The target was a bacterial DUF4254 domain-containing protein.

Target sequence: MEPGNCLRITTLASGWRDKDSVLLHACFQLLGDFLAQELDESQPDADSSHRAAHAELRELHQWWMAKRGAEVPNEADYAVENAKLKRLIDLRWAMWT

Starting minibinder sequence: GPSRREALRLYAAENPDFKQQVKAIIEARRAGSSSRYSPRWVAFLQERANRKFQRFLRRLAAQ

Predicted complex (target, then binder):
Amino acid sequence: MEPGNCLRITTLASGWRDKDSVLLHACFQLLGDFLAQELDESQPDADSSHRAAHAELRELHQWWMAKRGAEVPNEADYAVENAKLKRLIDLRWAMWT
Amino acid sequence: GPSRREALRLYAAENPDFKQQVKAIIEARRAGSSSRYSPRWVAFLQERANRKFQRFLRRLAAQ
């Protein structure tokens, strides 16, 4: 299997990318990796708050899957991206199993 | 060195965010008031694109 601490961003094609874009894609790539490689492959015996946080992390990922190939963001899109990133940060306490 | 037009083409080919940002600016100007991009946001994208391209031109001039 791959090393657990290797992050490969699969949603940015080659070429130079602005770091605000790289930040967004890297954070959501890490979320996707967590869900697929740790959460989906294990059945943790977690309490209800941990399970609720994991459900919200899945919702964040669903949002990302729906939008990640999108156009250049407008101002409202950019604000939503920032809000999702902030929510991901608030939920990082639960990104373990 | 390459002409300005060729430099723009080369830079856009290696910098997809720049390419898409320039495309969005052009489309916003064509759409006018029906654009999904406000004039403030277009100015923001234009400033980003201008700074990146000027930096690239300075690097070419230094070769």
């Amino acid at each position: 299997m791959e090393p657990g601490n290797c992050l490969r961003i699969t949603t940015l094609a080659s070429g130079w990318r602005d770091k605000d874009s790289v930040l967004l894609h890297a954070c959501f790539q890490l979320l996707g990796d967590f869900l697929a490689q740790e959460l989906d492959e294990s059945q943790p015996d977690a309490d209800s708050s941990h399970r609720a946080a994991h459900a919200e992390l899945r919702e964040l990922h669903q949002w990302w899957m729906a939008k990640r190939g999108a156009e250049v963001p407008n101002e409202a899109d950019y604000a939503v991206e920032n809000a999702k990133l902030k929510r991901l940060i608030d939920l990082r306490w639960a990104m373990w199993t | 060195g390459p002409s300005r037009r060729e430099a723009l083409r080369l830079y856009a080919a290696e910098n997809p965010d720049f390419k898409q940002q320039v495309k969005a600016i052009i489309e916003a100007r064509r759409a006018g008031s029906s654009s999904r991009y406000s004039p403030r946001w277009v100015a923001f994208l234009q400033e980003r694109a201008n700074r990146k391209f000027q930096r690239f031109l300075r690097r070419l001039a230094a070769q």

All structures and binding outcomes described here were predicted computationally rather than measured.

In round 1, W41Q was applied to the starting design and was predicted to disfavor binding. Trp41, in helix 3 of the binder, had hydrogen-bonded to the backbone of target Pro73 and rested against target Asn74, Glu75 and Tyr78. With glutamine there, the binder could not be placed reliably, suggesting that a small amide could not replace the broad indole ring. The starting design remained the incumbent.

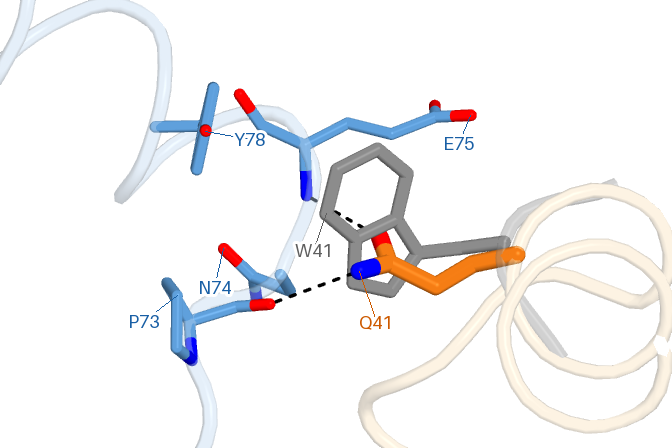
W41Q beside target Pro73, Asn74, Glu75 and Tyr78, with the old side chain in gray, the new one in orange and target residues in blue. Throughout, dashed lines are the polar contacts of just the one model drawn; a bond that most other predictions lack is treated as absent in the text.

Round 2 combined N15S, E27D and R29L, which probably made no difference to predicted binding. In the loop after binder helix 1, serine lay against target Trp16 as asparagine had. Positions 27 and 29, in helix 2, had no persistent contact with the target before or after. The substitutions were not kept.

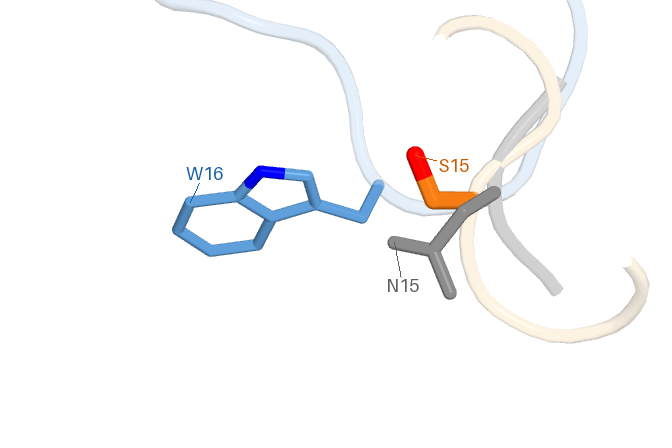
N15S beside target Trp16.

In round 3, Q21E gave a binder predicted to be about equivalent to the incumbent. Gln21 in binder helix 2 had hydrogen-bonded to target Asp18, whereas glutamate put a negative charge near that carboxylate. The apparently unfavorable exchange carried no evident penalty, and the incumbent stood.

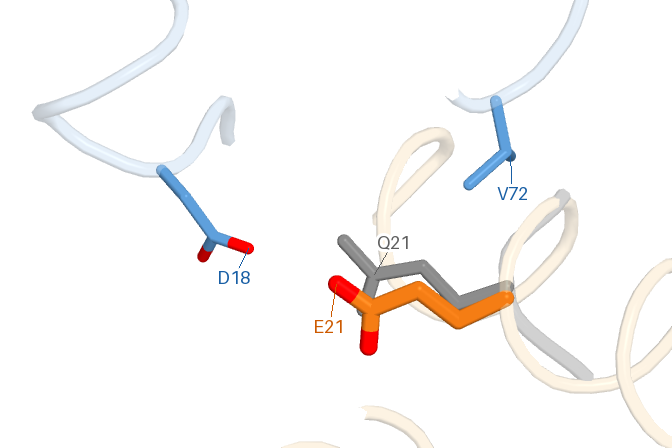
Q21E with target Asp18 and Val72.

Round 4 applied D17E, R40W and L45D, which together disfavored binding in the prediction. Binder Asp17, in helix 2, had formed a salt bridge with target Arg17 and a hydrogen bond to the backbone of target Asp18. In binder helix 3, Arg40 had paired with target Glu75, and Leu45 had lain against target Val72. The variant had no dependable binding geometry and was discarded. A carboxylate beside valine was a plausible liability, but no substitution was tested alone.

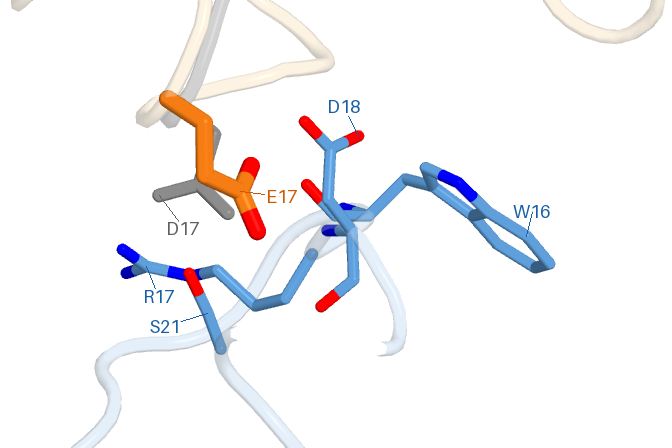
D17E, with the variant overlaid on the earlier design's pose, near target Trp16, Arg17, Asp18 and Ser21.

The round 5 pair, Q21I and A24V, probably left computed binding unchanged. In binder helix 2, Ile21 gave up the hydrogen bond to target Asp18 and only grazed target Val72, while Val24 met Val72 as alanine had. Binder Tyr37 lost its packing against that same valine. The added hydrophobic bulk brought no apparent net benefit and was not retained.

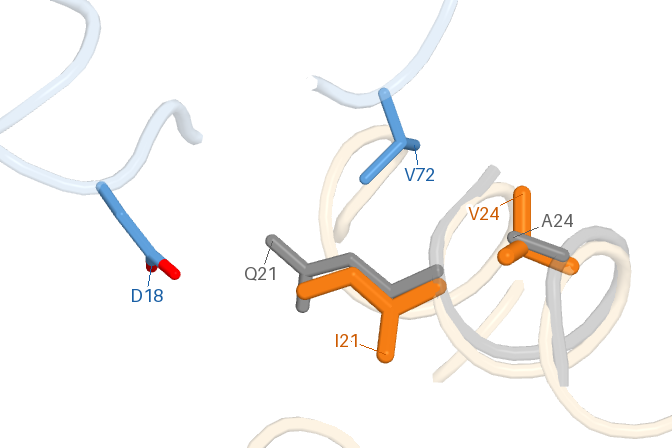
Q21I and A24V with target Asp18 and Val72.

In round 6, N15S, Q20A and R29L made the design a better predicted binder than the incumbent. Binder Ser15 preserved the contact with target Trp16, position 20 in helix 2 skimmed target Val72 as either residue, and position 29 stayed out of the interface. Comparison with round 2 pointed to the presence of Q20A or the absence of E27D. Alanine's preference for helices may have helped, though the contacts offered no explanation. All three substitutions were carried forward.

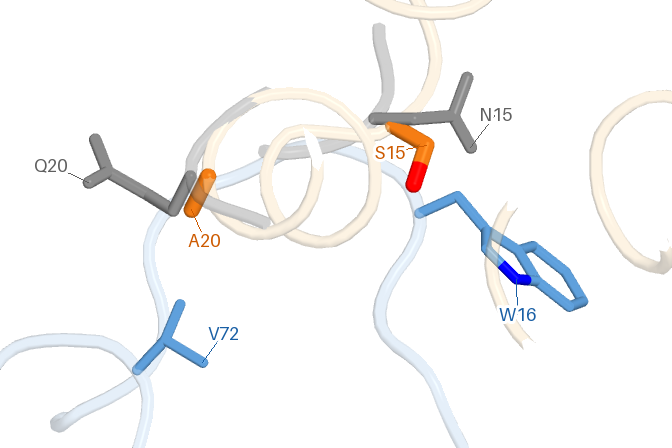
N15S and Q20A with target Trp16 and Val72.

Round 7 applied Q21E to the new incumbent, where it was predicted to favor binding. Binder Gln21 had hydrogen-bonded to target Asp18 and leaned on target Val72; glutamate lost both interactions and brought its charge near Asp18. Elsewhere, binder Asp17 and Lys52 gained packing against target Asp18, while binder Arg48 lost it. This rearrangement may have offset the repulsion, and the contrast with round 3 suggested that the effect depended on the surrounding sequence. Glu21 was kept.

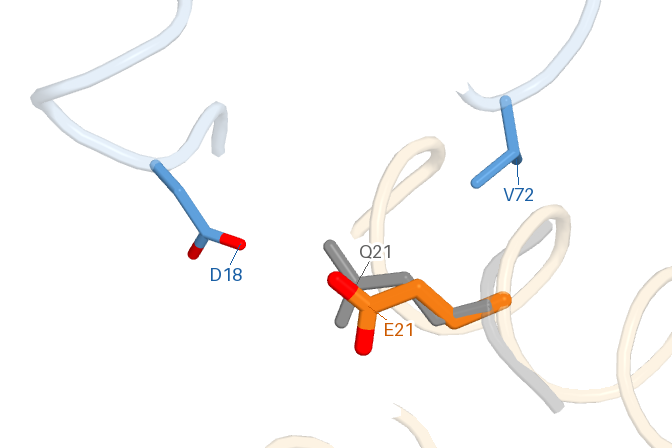
Q21E in the round 6 design, with target Asp18 and Val72.

Round 8 introduced R5A, Y11L and I26A, which were predicted to improve binding. In binder helix 1, Tyr11 had brushed target Trp16, whereas Leu11 made no lasting contact. Positions 5 and 26, in helices 1 and 2, did not engage the target in either form, and binder Lys52 lost its packing against target Asp18. The contacts therefore did not account for the gain. This variant became the incumbent.

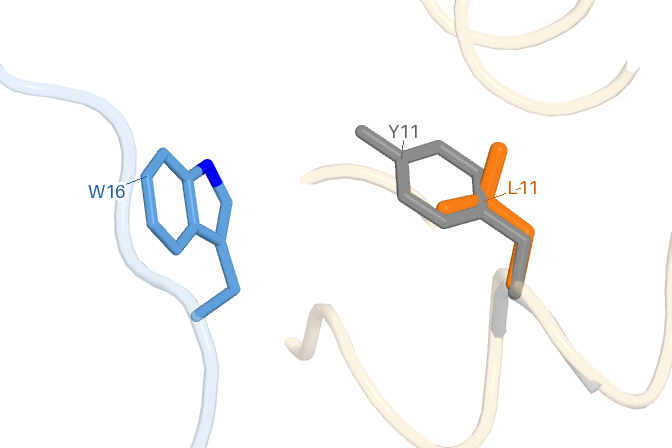
Y11L near target Trp16.

In round 9, E27D, R36K and N50Q produced a far poorer predicted binder than the incumbent. Arg36, in the loop between binder helices 2 and 3, had formed salt bridges with target Glu71 and Asp77, hydrogen-bonded to the backbone of target Val72, and packed against Glu71 and Asn74. Lysine kept only the Glu71 bridge and a main-chain hydrogen bond to target Asn74. Binder Arg48 also lost its bridge to target Asp18. Since binder positions 27 and 50 lay outside the interface, loss of the branched guanidinium group was the likeliest cause, although it was not isolated. The set was rejected.

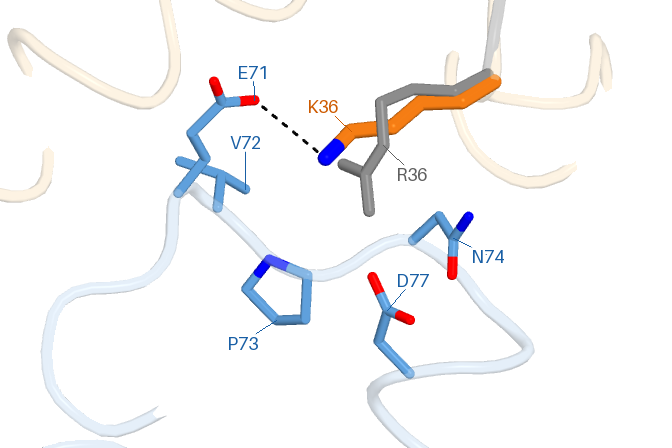
R36K with target Glu71, Val72, Pro73, Asn74 and Asp77.

Applied to the incumbent in round 10, A12E, N50Q and Q54E were computed to disfavor binding. None of these positions, in binder helices 1 and 3, held a steady target contact before or after, but the salt bridge from binder Arg48 to target Asp18 disappeared. Extra negative charge may have suited this acidic site poorly, though any such effect was indirect. The incumbent was unchanged.

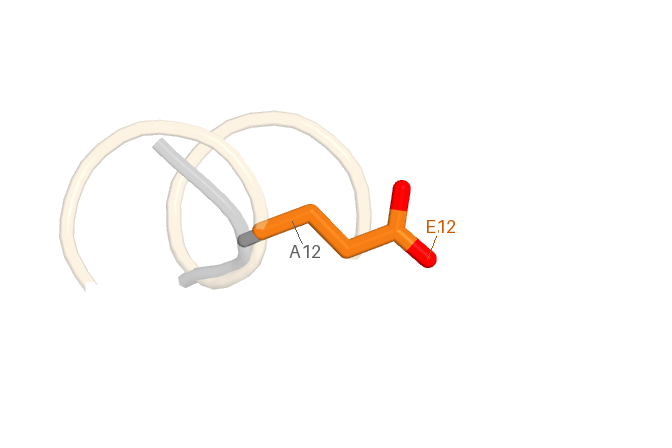
A12E, with no target residue close enough to be drawn.

The round 11 substitutions, E14K, A20G and K52H, were predicted to impair binding severely. Glu14 in binder helix 1 had shared a backbone hydrogen bond with target Trp16, Ala20 had lightly touched target Val72, and Lys52 in helix 3 had paired with target Asp18. No reliable complex emerged for the variant, which was dropped. Histidine, being mostly neutral, would replace that ion pair poorly, and glycine could have loosened helix 2, but these effects could not be separated.

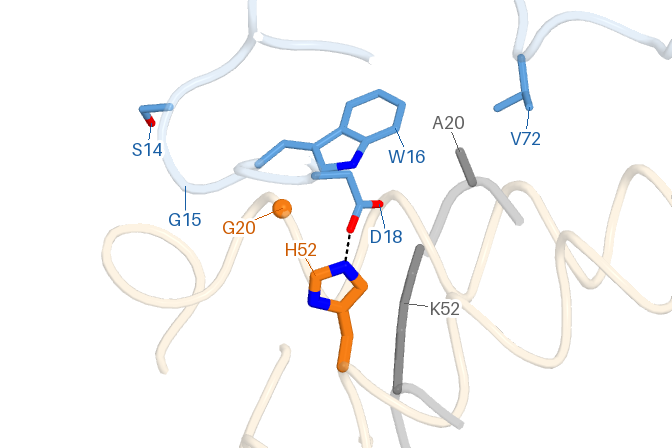
K52H and A20G with target Ser14, Gly15, Trp16, Asp18 and Val72.

In round 12, W41Y, R48N and K52N made the design a much poorer binder than the incumbent, according to the prediction. These helix 3 substitutions removed the indole that had lain against target Asn74, Glu75 and Tyr78, along with the positive charges that had paired with target Asp18 and Asp20. The variant's position on the target was uncertain, plausibly because two anchoring regions were altered at once. It was not carried forward.

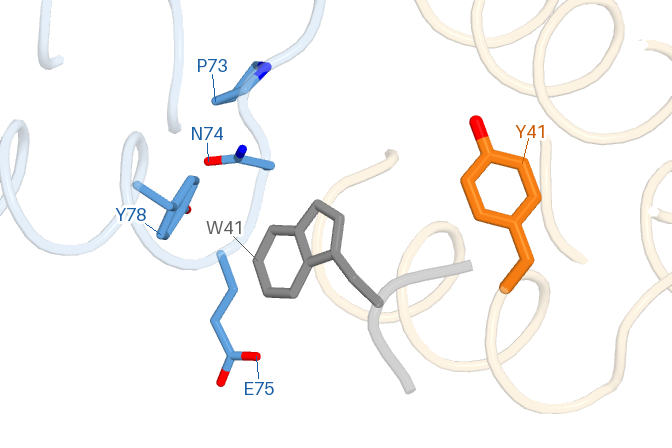
W41Y, with the variant overlaid on the earlier design's pose, beside target Pro73, Asn74, Glu75 and Tyr78.

Round 13 applied S15D, E21Q and R36K, a combination predicted to disfavor binding. Binder Asp15 still met target Trp16 but placed a like charge near target Asp18. Binder Gln21 regained its hydrogen bond to Asp18, reversing the substitution accepted in round 7. Binder Lys36 retained only the main-chain hydrogen bond to target Asn74, with neither of arginine's salt bridges. Any of the three could have contributed, and none was kept.

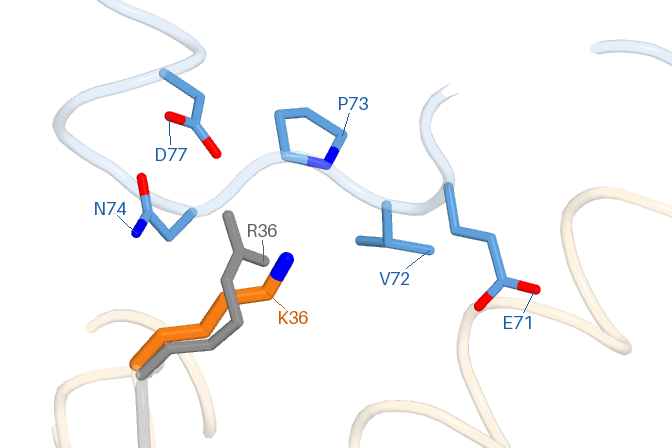
R36K near target Glu71, Val72, Pro73, Asn74 and Asp77.

In round 14, D17M alone was computed to impair binding greatly. Binder Asp17 had nestled against target Arg17 and Asp18, forming a salt bridge with the former and a hydrogen bond to the backbone of the latter. The methionine variant could not be positioned with confidence. The short carboxylate's polar interactions thus appeared to outweigh its closeness to the negative charge of target Asp18, and aspartate was retained.

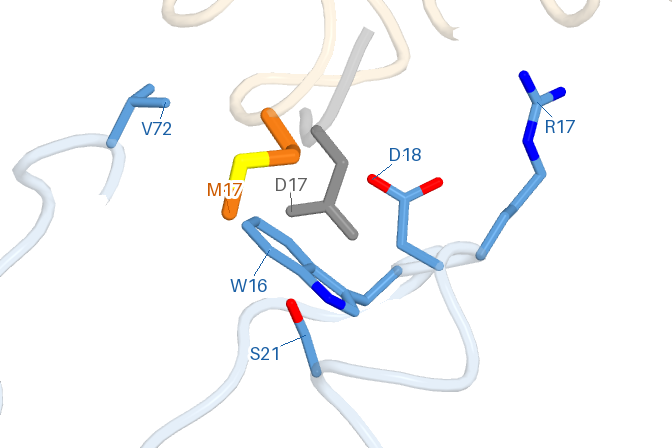
D17M with target Trp16, Arg17, Asp18, Ser21 and Val72.

Relative to the incumbent, L8F in round 15 gave a poorer predicted binder. Neither leucine nor phenylalanine at this position in binder helix 1 touched the target consistently, so the contacts left the result unexplained. The larger ring may have fitted less well within the binder's own fold. Leu8 stayed.

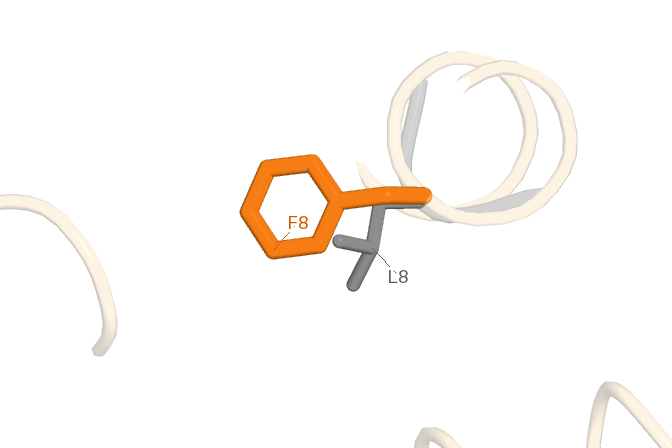
L8F, with no target residue near enough to be shown.

Round 16 applied E14K and R40E, which together favored binding in the prediction. Binder Lys14 kept the backbone hydrogen bond with target Trp16 and now also packed against that residue. Binder Leu11 and Phe56 closed in on the same tryptophan, while binder Ser15 ceased to pack against it. In helix 3, Glu40 gave up the salt bridge that arginine had made with target Glu75. Fuller enclosure of Trp16 may have outweighed that loss, although neither substitution was tested alone. Both entered the incumbent.

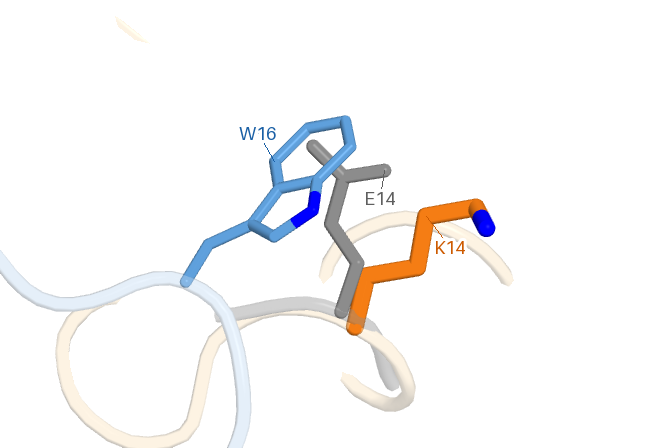
E14K beside target Trp16.

In round 17, S15D, S33R and R36S were predicted to weaken binding by a wide margin. Binder Ser15 had hydrogen-bonded to the backbone of target Trp16; aspartate instead rested against Trp16, with its charge near target Asp18. Binder Ser36 hydrogen-bonded to target Asn74 but lacked arginine's links to target Glu71, Val72 and Asp77, and loop position 33 remained uninvolved. Binder Ser38 gained a hydrogen bond to target Glu75, while binder Arg48 lost its bridge to Asp18. The new hydrogen bonds apparently did not make up for the lost ion pairs, and the variant was rejected.

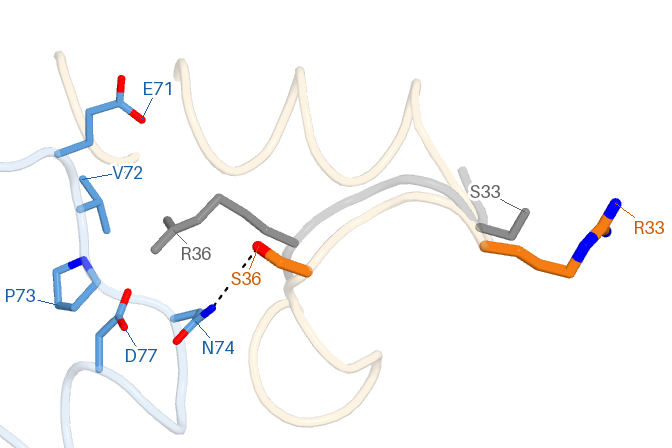
R36S and S33R with target Glu71, Val72, Pro73, Asn74 and Asp77.

Round 18 combined E21M, K52R and F56A, yielding a far poorer predicted binder than the incumbent. Binder Met21 only brushed target Asp18 and Val72. In helix 3, Arg52 preserved the salt bridge with Asp18 and reached target Trp16, but Ala56 lost phenylalanine's contact with that tryptophan. Binder Ser15 gained packing against Trp16 as Lys14 lost it, and binder Asp17 no longer packed against Asp18. Disruption of the cluster around Trp16 was a reasonable but unproven explanation. The incumbent stood.

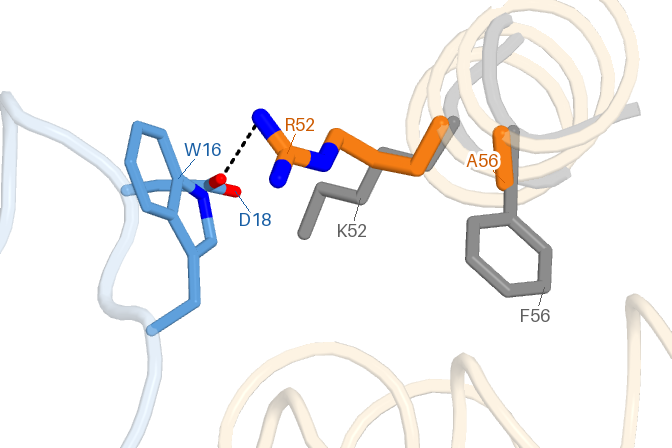
K52R and F56A with target Trp16 and Asp18.

Applied in round 19, L11F, K14E and R36K were predicted to disfavor binding strongly. Binder positions 11, 14 and 56 all lost their packing against target Trp16, although Glu14 kept the backbone hydrogen bond, and binder Ser15 traded its hydrogen bond to Trp16 for packing. Binder Lys36 held target Glu71 and Asn74 but not Asp77 or Val72. Binder Tyr37 also lost packing against Val72, while binder Lys52 gained it against target Asp18. Both the tryptophan cluster and the loop contacts seemed to have suffered, and the substitutions were discarded.

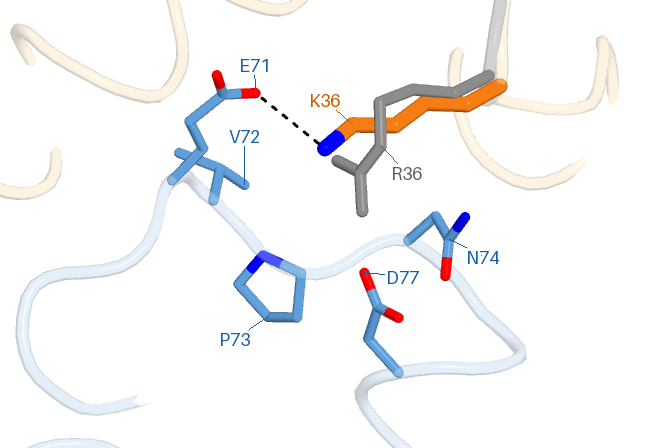
R36K among target Glu71, Val72, Pro73, Asn74 and Asp77.

The best design overall was the incumbent from round 16, carrying R5A, Y11L, E14K, N15S, Q20A, Q21E, I26A, R29L and R40E. It was predicted to bind far better than the starting design, and its interface was modelled with confidence.

Final sequence: GPSRAEALRLLAAKSPDFKAEVKAIAEALRAGSSSRYSPEWVAFLQERANRKFQRFLRRLAAQ

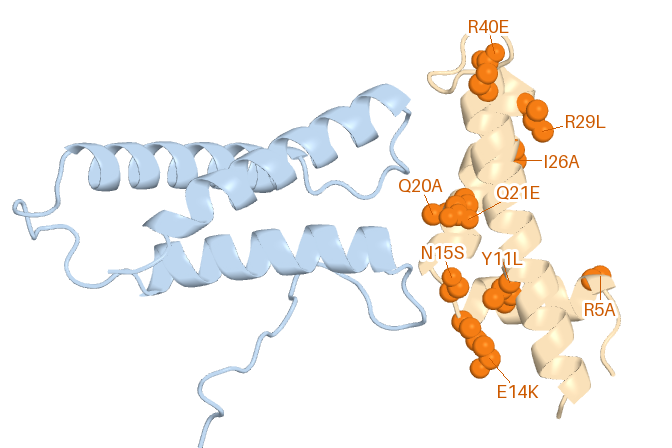
The final complex, with the target in pale blue, the binder in pale orange and side chains that differ from the starting design as orange spheres.

The predictions favored a binder that gripped two stretches of the target. In the first, target Trp16 was surrounded by the nonpolar surfaces of binder Leu11, Lys14 and Phe56, with its backbone hydrogen-bonded by Lys14 and Ser15. Binder Pro16 lay against target Gly15 and Arg17. A short acidic side chain was preferred at binder position 17, where it engaged target Arg17 and the backbone of Asp18. Long basic side chains at binder positions 48 and 52 paired with target Asp18, and Arg48 also reached target Asp20.

In the second stretch, from target Glu71 to Tyr78, the predictions favored arginine at binder position 36 to span Glu71 and Asp77, and tryptophan at position 41 to combine broad packing with a hydrogen bond to the target backbone. Binder Ala24, Tyr37 and Leu45 provided a hydrophobic setting for target Val72.

The clearest substitutions to avoid were D17M and W41Q, each of which lowered predicted binding alone, as did L8F outside the interface. Every variant that replaced binder Arg36, removed the charge of Arg48 or Lys52, truncated Phe56 or introduced Asp15 also fared worse, although always alongside other substitutions. The salt bridge from binder position 40 appeared dispensable, at least in the presence of Lys14, and glutamate at position 21 was favored only after other positions had changed.